The starting design is a 75-residue helical minibinder, set against a pectinesterase inhibitor domain-containing protein from Camellia sinensis. Every structure and binding effect described here is computed, not measured.

Target sequence: MKSTTDWITEICSKTQNPSLCLQTLPRPSGGDRKALGQISINMTQTNAKQTSNLITSLSKQATDPKLRNIHSMCAENYKDAINNLNQAKNAMNSGDFDGMNAKASAAETDSSICEDGFQRTPKPFQLQQANKKVSELL

Starting binder sequence: MTERERLAARGERILRAVEELVARAPGVDLGQLVAKARRLLDLAKEHPDDPLFLDAAEKVLAAMRERVERVRRSQ

The predicted pose of the binder on its target:
């Protein structure tokens, strides 16, 4: 079972500045909820943008019409997810944590729709990993 | 009844369910989810032999129901 500290270390190892991340993340006994939410949303946005770019790349290579439909649907959903994460960040920065949770939940739904689409057909490992990572960060 | 006809009927049922949920939950902000469901249903009409977009629209409808239930529980 992973502790909060283990999750914090794992999250921070994936950022461009792990030491700064570790210095700014709240500890289990006194964490700043807003600071943790900001880091989580920012990491999720970065991964969503990377996934969106991967989908665009894969869509250009797809020759099977059914696979193209899946990539097109996923591109639409990741565009929506990025927009929802922007709105979640704005809500959090204005102190609207209920609004933040609603928008983060909407982004998770967006990512989930893409994952469901790929359940019908094999997908590249990189896309499967990217999509799962975004879902887990939400 | 052909597969296209079955999928079109399914799309109409999803749209009706979306509209009914909005009508009976007026205090819940569903606007973005409704817009998403409508976009997916429009795409489904452009791909009448593929259930993909209807499956996605049903997932959005499920998310709408979950939001309504969550708001109801918080009251």
């Amino acid at each position: 079972m992973k502790s909060t500290t283990d999750w914090i270390t794992e999250i921070c190892s994936k950022t461009q500045n792990p030491s700064l991340c570790l210095q700014t993340l709240p500890r289990p006994s006194g964490g700043d909820r807003k600071a943790l939410g900001q880091i989580s949303i920012n990491m999720t946005q970065t991964n969503a943008k990377q996934t969106s770019n991967l989908i665009t790349s894969l869509s250009k290579q797809a020759t099977d019409p059914k696979l193209r439909n899946i990539h097109s649907m996923c591109a639409e959903n990741y565009k929506d997810a990025i927009n929802n994460l922007n709105q979640a960040k704005n809500a959090m920065n204005s102190g609207d944590f209920d609004g933040m949770n609603a928008k983060a939940s909407a982004a998770e739904t967006d990512s989930s729709i893409c994952e469901d689409g790929f359940q019908r057909t094999p997908k590249p490992f990189q896309l499967q990993q990217a999509n799962k990572k975004v879902s887990e960060l939400l | 009844m052909t597969e296209r006809e079955r999928l079109a009927a399914r799309g109409e049922r999803i749209l009706r369910a979306v509209e009914e949920l909005v009508a009976r939950a007026p205090g819940v902000d569903l606007g973005q989810l409704v817009a998403k469901a409508r976009r997916l249903l429009d795409l489904a009409k452009e791909h009448p032999d593929d259930p993909l977009f209807l499956d996605a629209a049903e997932k959005v409808l499920a998310a709408m129901r979950e939001r309504v239930e969550r708001v109801r529980r918080s009251q």

The binder lays its second and third helices, and the loop between them, against a helical face of the target. From helix 2, Gln32 hydrogen-bonds to the target's Gln87 and Lys103. Binder Lys36 hydrogen-bonds to Asn77 and forms salt bridges with Asp80 and Asp110, while binder Arg39 pairs with Glu76 and Asp80.

In the binder's loop, His47 rests on target Asn69, and Asp50 engages both Asn69 and Arg120. From helix 3, Leu52 and Phe53 cover the patch around target Met73, Asp55 pairs with target Arg120, and Lys59 lies across target Ser112, Ile113 and Asp116. Each variant is built from and compared with the best design so far, called the incumbent.

## Glutamate 69 to alanine

Engineered into the incumbent, the substitution of glutamate 69 to alanine is predicted to preserve binding. Neither side chain makes lasting contact with the target from this helix 3 position, so the charge appears dispensable. Binder Leu52 stops packing against target Arg120, at no evident cost. The starting design remains the incumbent.

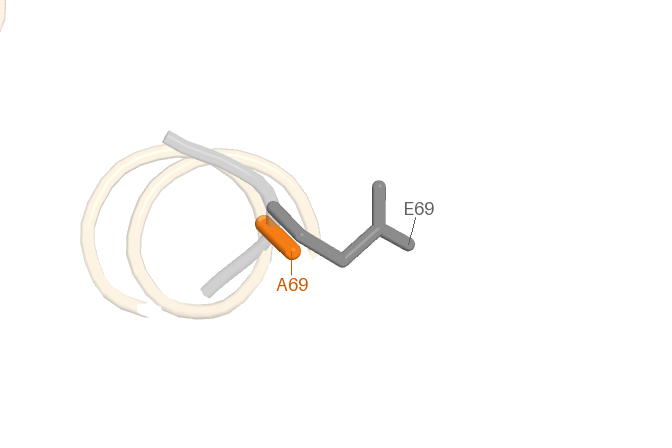
Binder glutamate 69 to alanine, with the old side chain gray and the new one orange; target residues, blue in close-ups, are too distant to appear here. Throughout, dashed lines are the polar contacts of just the one model drawn; a bond that most other predictions lack is treated as absent in the text.

## Arginine 38 to lysine

If the binder's arginine 38 is changed to lysine, the complex is expected to form about as readily. The substitution keeps a positive charge at a helix 2 position where neither residue holds on to the target. With nothing gained, it is not adopted.

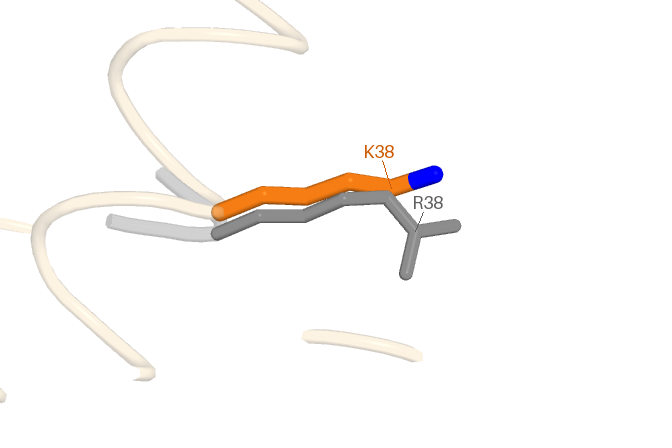
Binder arginine 38 to lysine, with no target residue near enough to draw.

## Phenylalanine 53 to tryptophan

In the phenylalanine 53 to tryptophan variant, the modelled bond with the target is weaker than in the incumbent. Phenylalanine sits against target Asn69 and Met73, whereas the tryptophan variant cannot be placed reliably. The larger double ring may not fit this patch, though no dependable structure shows it. Phenylalanine stays.

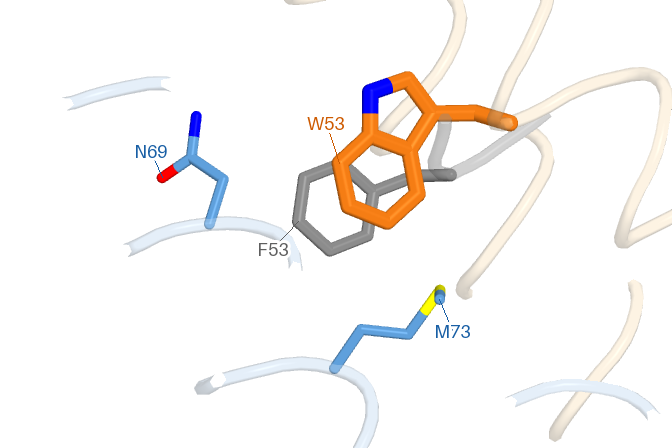
Binder phenylalanine 53 to tryptophan, beside target Asn69 and Met73.

## Arginine 70 to glutamine

Within the binder, changing arginine 70 to glutamine leaves the predicted affinity essentially unaltered. The arginine, late in helix 3, only grazes target Ser105, and the shorter glutamine has no regular partner. So marginal a contact seems to be worth little, and the incumbent stands.

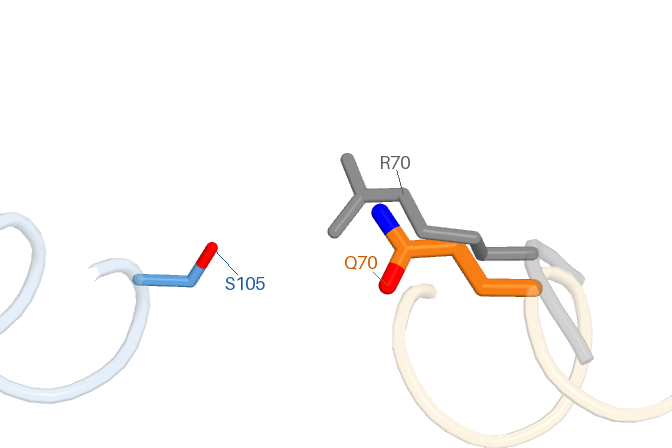
Binder arginine 70 to glutamine, near target Ser105.

## Aspartate 50 to glutamate, arginine 70 to glutamine

The variant combining aspartate 50 to glutamate with arginine 70 to glutamine is classed, by prediction, as affinity-reducing. In the loop, Asp50 hydrogen-bonds to target Asn69 and forms a salt bridge with Arg120. Glutamate merely brushes target Lys66 and Asn69, and binder Leu52 also loses its packing on Arg120.

Gln70 again has no partner and is neutral alone, which points to position 50. Glutamate keeps the charge, but its extra methylene probably misplaces the carboxylate. Neither substitution is kept.

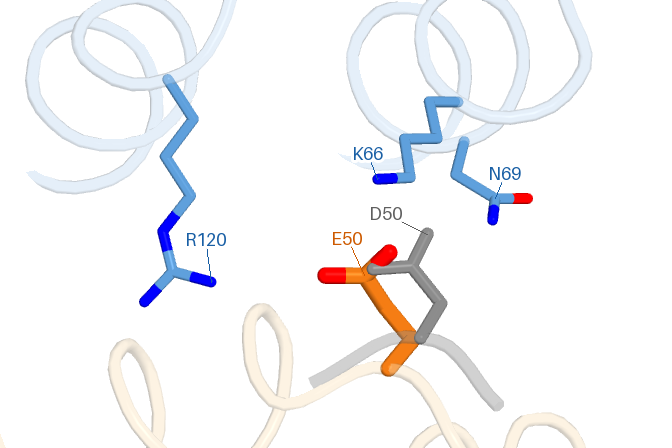
Binder aspartate 50 to glutamate, with target Lys66, Asn69 and Arg120.

## Arginine 67 to isoleucine

Carrying arginine 67 to isoleucine, the binder is expected to attach with about equal firmness. This helix 3 arginine only skims target Ala102, and isoleucine makes no sustained contact. A positive charge is apparently not required here. The incumbent is unchanged.

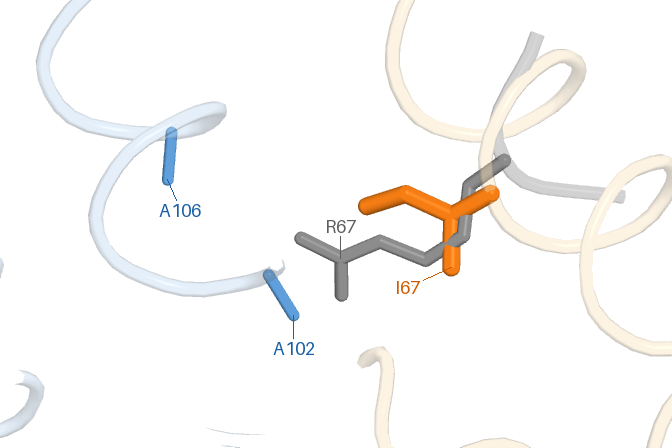
Binder arginine 67 to isoleucine, near target Ala102 and Ala106.

## Valine 60 to tyrosine, arginine 67 to lysine

Introduced together, valine 60 to tyrosine and arginine 67 to lysine loosen the computed binding. On helix 3, Val60 scarcely reaches target Ile113, while tyrosine packs against Thr109 and Ile113 and hydrogen-bonds to Asn77 and Asp110. Binder Lys67 makes no lasting contact.

The binder shifts, gaining packing on target Asp80 and Met73 and a salt bridge to Lys66. In exchange, its Gln32 loses target Lys103, Arg39 loses its bridge to Asp80, and Asp50 loses its hydrogen bond to Asn69. A bulky residue may disturb more than it adds, although the two substitutions are not separated here. Both are dropped.

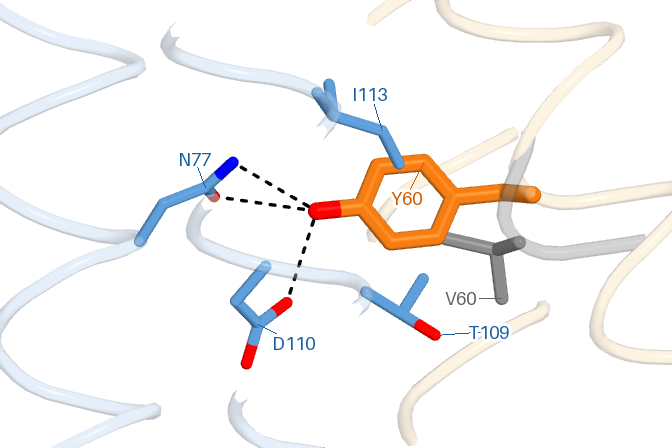
Binder valine 60 to tyrosine, with target Asn77, Thr109, Asp110 and Ile113.

## Lysine 36 to glycine

If the binder undergoes the substitution of lysine 36 to glycine, its complex is predicted to form far less readily. Lysine places a positive charge among target Asn77, Asp80 and Asp110, and without it no trustworthy binding arrangement emerges. Glycine offers that acidic site nothing and may also destabilize helix 2. Lysine stays.

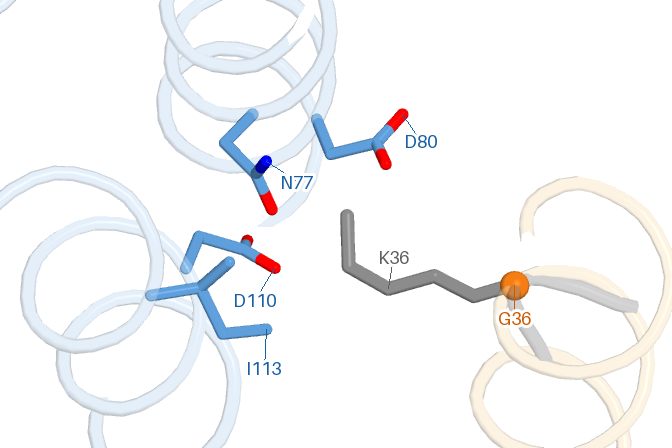
Binder lysine 36 to glycine, overlaid on the incumbent's pose, with target Asn77, Asp80, Asp110 and Ile113.

## Lysine 59 to serine

In the lysine 59 to serine variant, predicted binding is weaker than in the incumbent. Lysine uses its whole length, packing along target Ser112, Ile113 and Asp116 while hydrogen-bonding to Ser112 and pairing its charge with Asp116. Serine retains only the Ile113 packing. Elsewhere, binder Arg67 settles on target Ala102 and binder Leu52 leaves Arg120. Lost reach and charge are the likely cause of the decline, and the variant is set aside.

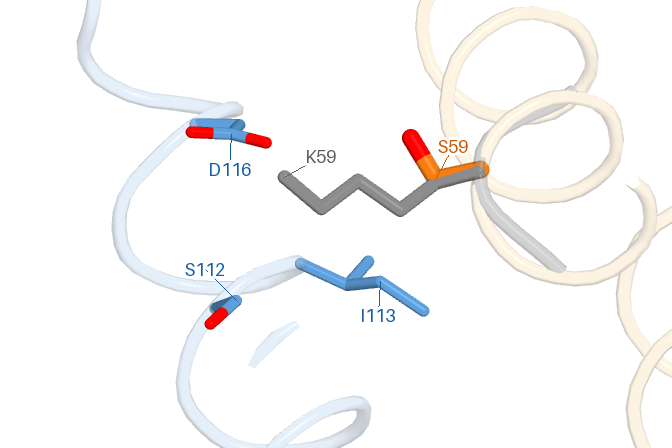
Binder lysine 59 to serine, with target Ser112, Ile113 and Asp116.

## Glutamine 32 to alanine, leucine 52 to alanine

Within the binder, changing glutamine 32 to alanine and leucine 52 to alanine decreases the computed affinity. Position 32 gives up hydrogen bonds to target Gln87 and Lys103 for a faint touch on Asn84. Position 52 no longer reaches target Asn69, Ile70, Met73 or Arg120.

The binder moves, bringing its Leu40 onto Met73 and its Ala56 onto Ile113, but breaking the links from Asp50 to target Asn69 and from Asp55 to target Arg120. Either truncation could be responsible, and neither is carried forward.

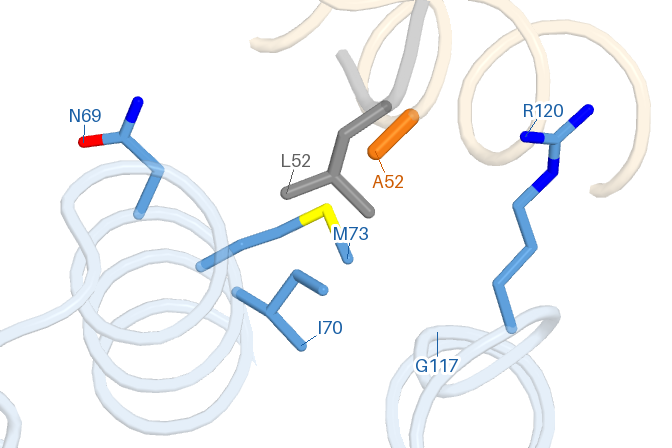
Binder leucine 52 to alanine, with target Asn69, Ile70, Met73 and Arg120.

## Phenylalanine 53 to leucine, aspartate 55 to phenylalanine

The pairing of phenylalanine 53 to leucine with aspartate 55 to phenylalanine is predicted to be strongly affinity-reducing. It removes both the ring that lies on target Asn69 and Met73 and the carboxylate that pairs with target Arg120. The variant's placement is too uncertain to reveal new contacts or to show which loss matters more. The incumbent stands.

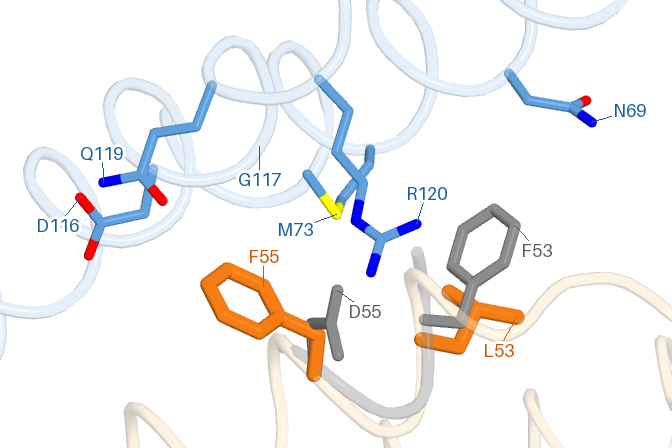
Binder phenylalanine 53 to leucine and aspartate 55 to phenylalanine, with target residues including Asn69, Met73, Asp116 and Arg120.

## Lysine 36 to arginine, lysine 59 to leucine

Carrying lysine 36 to arginine and lysine 59 to leucine, the binder is expected to attach much less firmly. No convincing docked structure results, so any explanation is tentative. Leucine cannot replace the salt bridge to target Asp116, and arginine's broad tip may fit poorly among target Asn77, Asp80 and Asp110 despite its positive charge. Both lysines stay.

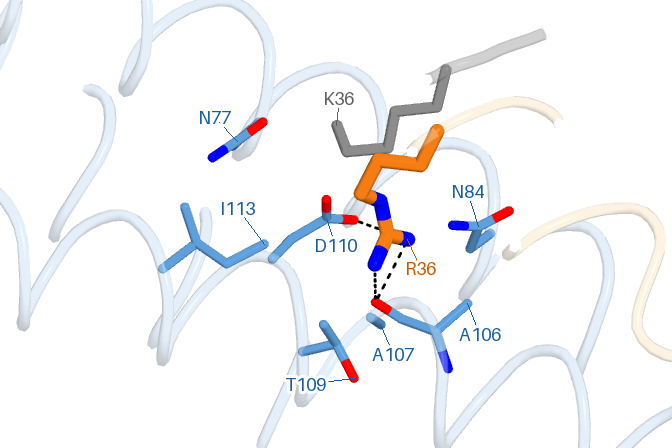
Binder lysine 36 to arginine, with target residues including Asn77, Asn84 and Asp110.

## Leucine 52 to phenylalanine, phenylalanine 53 to leucine

Engineered into the incumbent, leucine 52 to phenylalanine and phenylalanine 53 to leucine greatly loosen the modelled binding. The original pair covers target Asn69, Ile70 and Met73, but the swapped version finds no reliable seat. Since the composition is identical, this patch seems to need a particular shape as well as hydrophobicity. The swap is discarded.

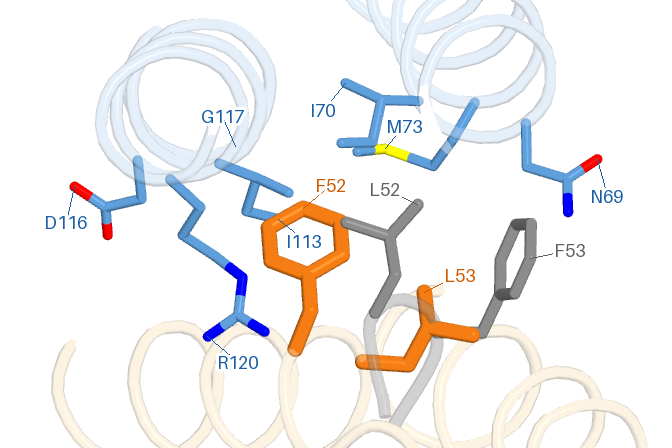
Binder leucine 52 to phenylalanine and phenylalanine 53 to leucine, with target residues including Asn69, Ile70, Met73 and Arg120.

## Valine 60 to methionine

If the binder's valine 60 is changed to methionine, the complex is predicted to form about as readily. The longer, flexible side chain turns a glancing contact with target Ile113 into real packing. The binder shifts, adding packing on target Met73, Asn69 and Lys66, but losing the same polar links from its Gln32, Arg39 and Asp50 as the Tyr60 variant. Gains and losses appear to cancel, and valine remains.

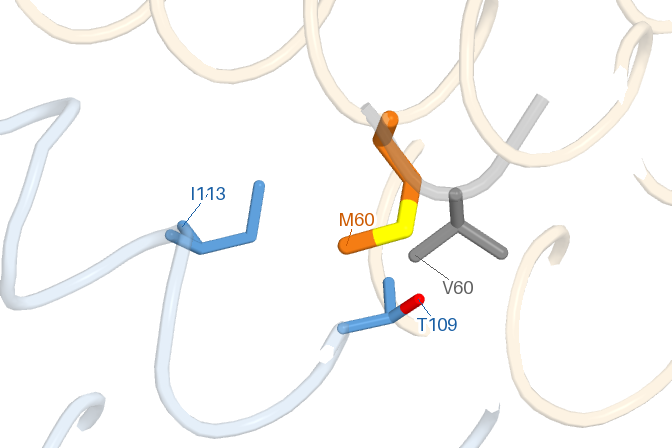
Binder valine 60 to methionine, with target Thr109 and Ile113.

## Leucine 33 to aspartate, histidine 47 to asparagine

In the variant with leucine 33 to aspartate and histidine 47 to asparagine, the computed bond with the target is stronger than in the incumbent. Where His47 simply rests on target Asn69, asparagine hydrogen-bonds to it, a natural match between amides that can each donate and accept.

Position 33 on helix 2 has no persistent target contact before or after, but neighbouring Gln32 gains a hydrogen bond to target Asn84. Binder Leu52 loses its packing on Arg120. The new hydrogen bonds plausibly explain the gain, though neither substitution can be credited alone. This variant becomes the incumbent.

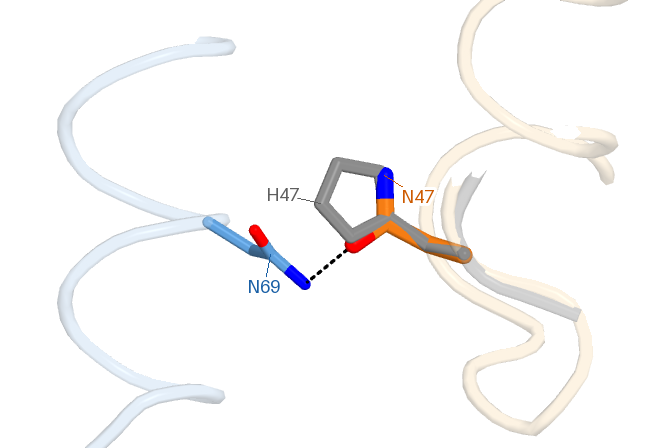
Binder histidine 47 to asparagine, beside target Asn69.

## Glutamine 32 to arginine, leucine 52 to tyrosine

Within the new incumbent, changing glutamine 32 to arginine and leucine 52 to tyrosine sharply decreases the predicted affinity. Position 32 trades hydrogen bonds with target Asn84, Gln87 and Lys103 for a salt bridge to Asp80. Tyrosine keeps target Ile70 and Met73, leaves Asn69, and extends to Asp116, Gly117, Arg120 and the backbone of Ile113.

Other contacts form with target Met73, Asn69 and Lys66, but binder Arg39 loses its bridge to Asp80, and binder Asn47 and Asp50 lose their hydrogen bonds to Asn69. The larger side chains may be displacing better-suited interactions. Neither is kept.

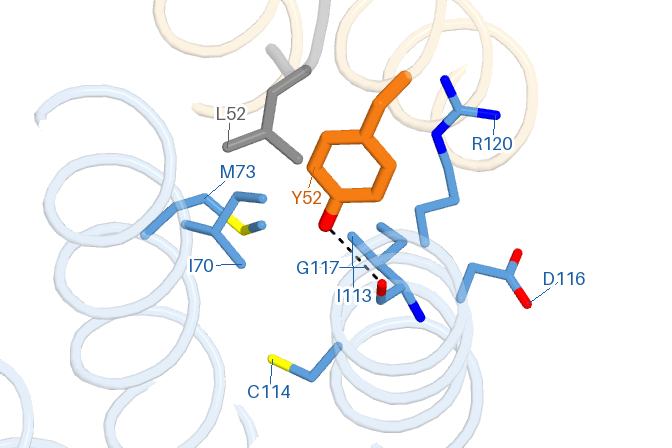
Binder leucine 52 to tyrosine, with target residues including Ile70, Met73, Ile113, Asp116 and Arg120.

## Arginine 67 to glutamate

The arginine 67 to glutamate variant is computed to be strongly affinity-reducing. In the incumbent, arginine lightly touches target Ala102 and Ala106, while glutamate holds no contact. Binder Gln32 loses its hydrogen bonds to Asn84 and Gln87, and binder Arg39 its bridge to Asp80, although packing appears on target Met73, Asn69 and Lys66.

Because isoleucine is tolerated here in the starting design, the added negative charge is a likelier cause than the missing arginine, perhaps through repulsion from the target's acidic residues. Arginine stays.

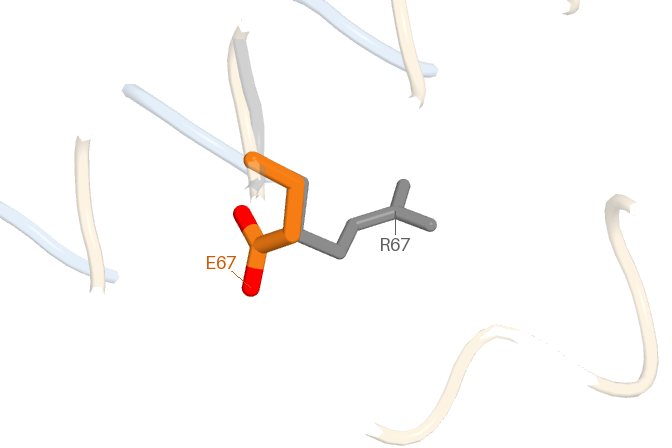
Binder arginine 67 to glutamate, with the earlier binder overlaid on the new pose and no target residue near enough to draw.

## Leucine 43 to glutamine

Carrying leucine 43 to glutamine, the binder is expected to attach more firmly. A polar side chain replaces a hydrophobic one on helix 2, but neither engages the target consistently, so the contacts do not explain the gain. The substitution is kept.

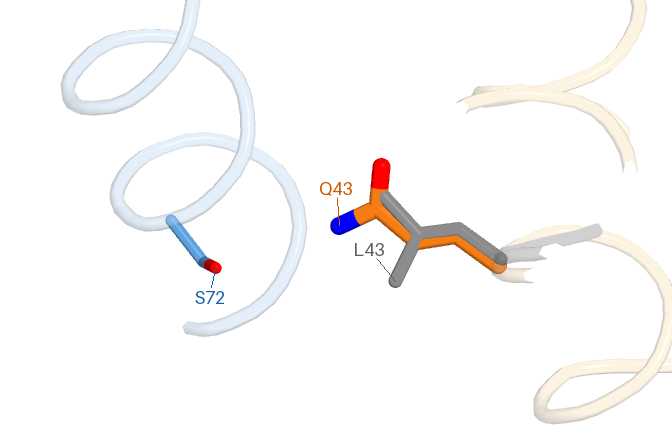
Binder leucine 43 to glutamine, near target Ser72.

## The resulting design

The best design overall carries leucine 33 to aspartate, leucine 43 to glutamine and histidine 47 to asparagine. It is predicted to bind far better than the starting design, and its interface is modelled with confidence.

Final binder sequence: MTERERLAARGERILRAVEELVARAPGVDLGQDVAKARRLLDQAKENPDDPLFLDAAEKVLAAMRERVERVRRSQ

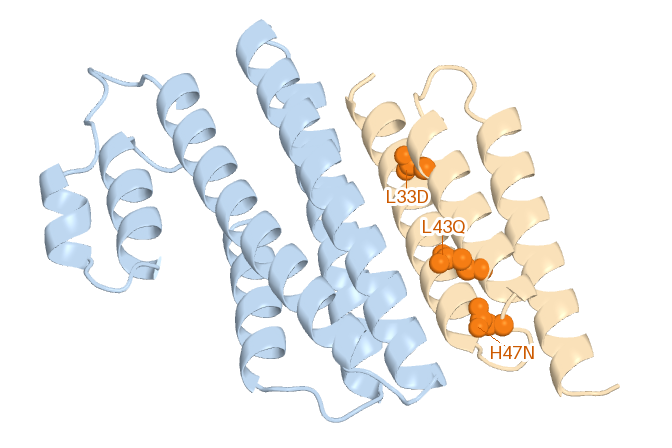
The whole final complex, with the target pale blue, the binder pale orange and the side chains that differ from the start as orange spheres.

## What this target wants

The predictions favor long, positive side chains facing the target's aspartates: binder Lys36 at Asp80 and Asp110, Arg39 at Asp80, and Lys59 at Asp116. Over the patch around target Met73, they favor Leu52 and Phe53, in that order. Short polar residues suit the edge of that patch, with binder Asn47 and Asp50 hydrogen-bonding to target Asn69 and binder Asp55 pairing with Arg120. Binder Gln32 offers its amide to target Asn84 and Gln87, and binder Ala63 rests on Thr109. The favored design also has polar residues at binder positions 33 and 43, for reasons the contacts leave open.

The predictions argue against truncating the binder's Lys36 or Lys59, lengthening Asp50, resizing Leu52 or Phe53, or placing a negative charge at position 67, though some of that evidence comes from paired substitutions. Extra bulk at position 60 brings no predicted benefit, and new contacts there have to be weighed against the hydrogen bonds and salt bridges lost when the binder shifts.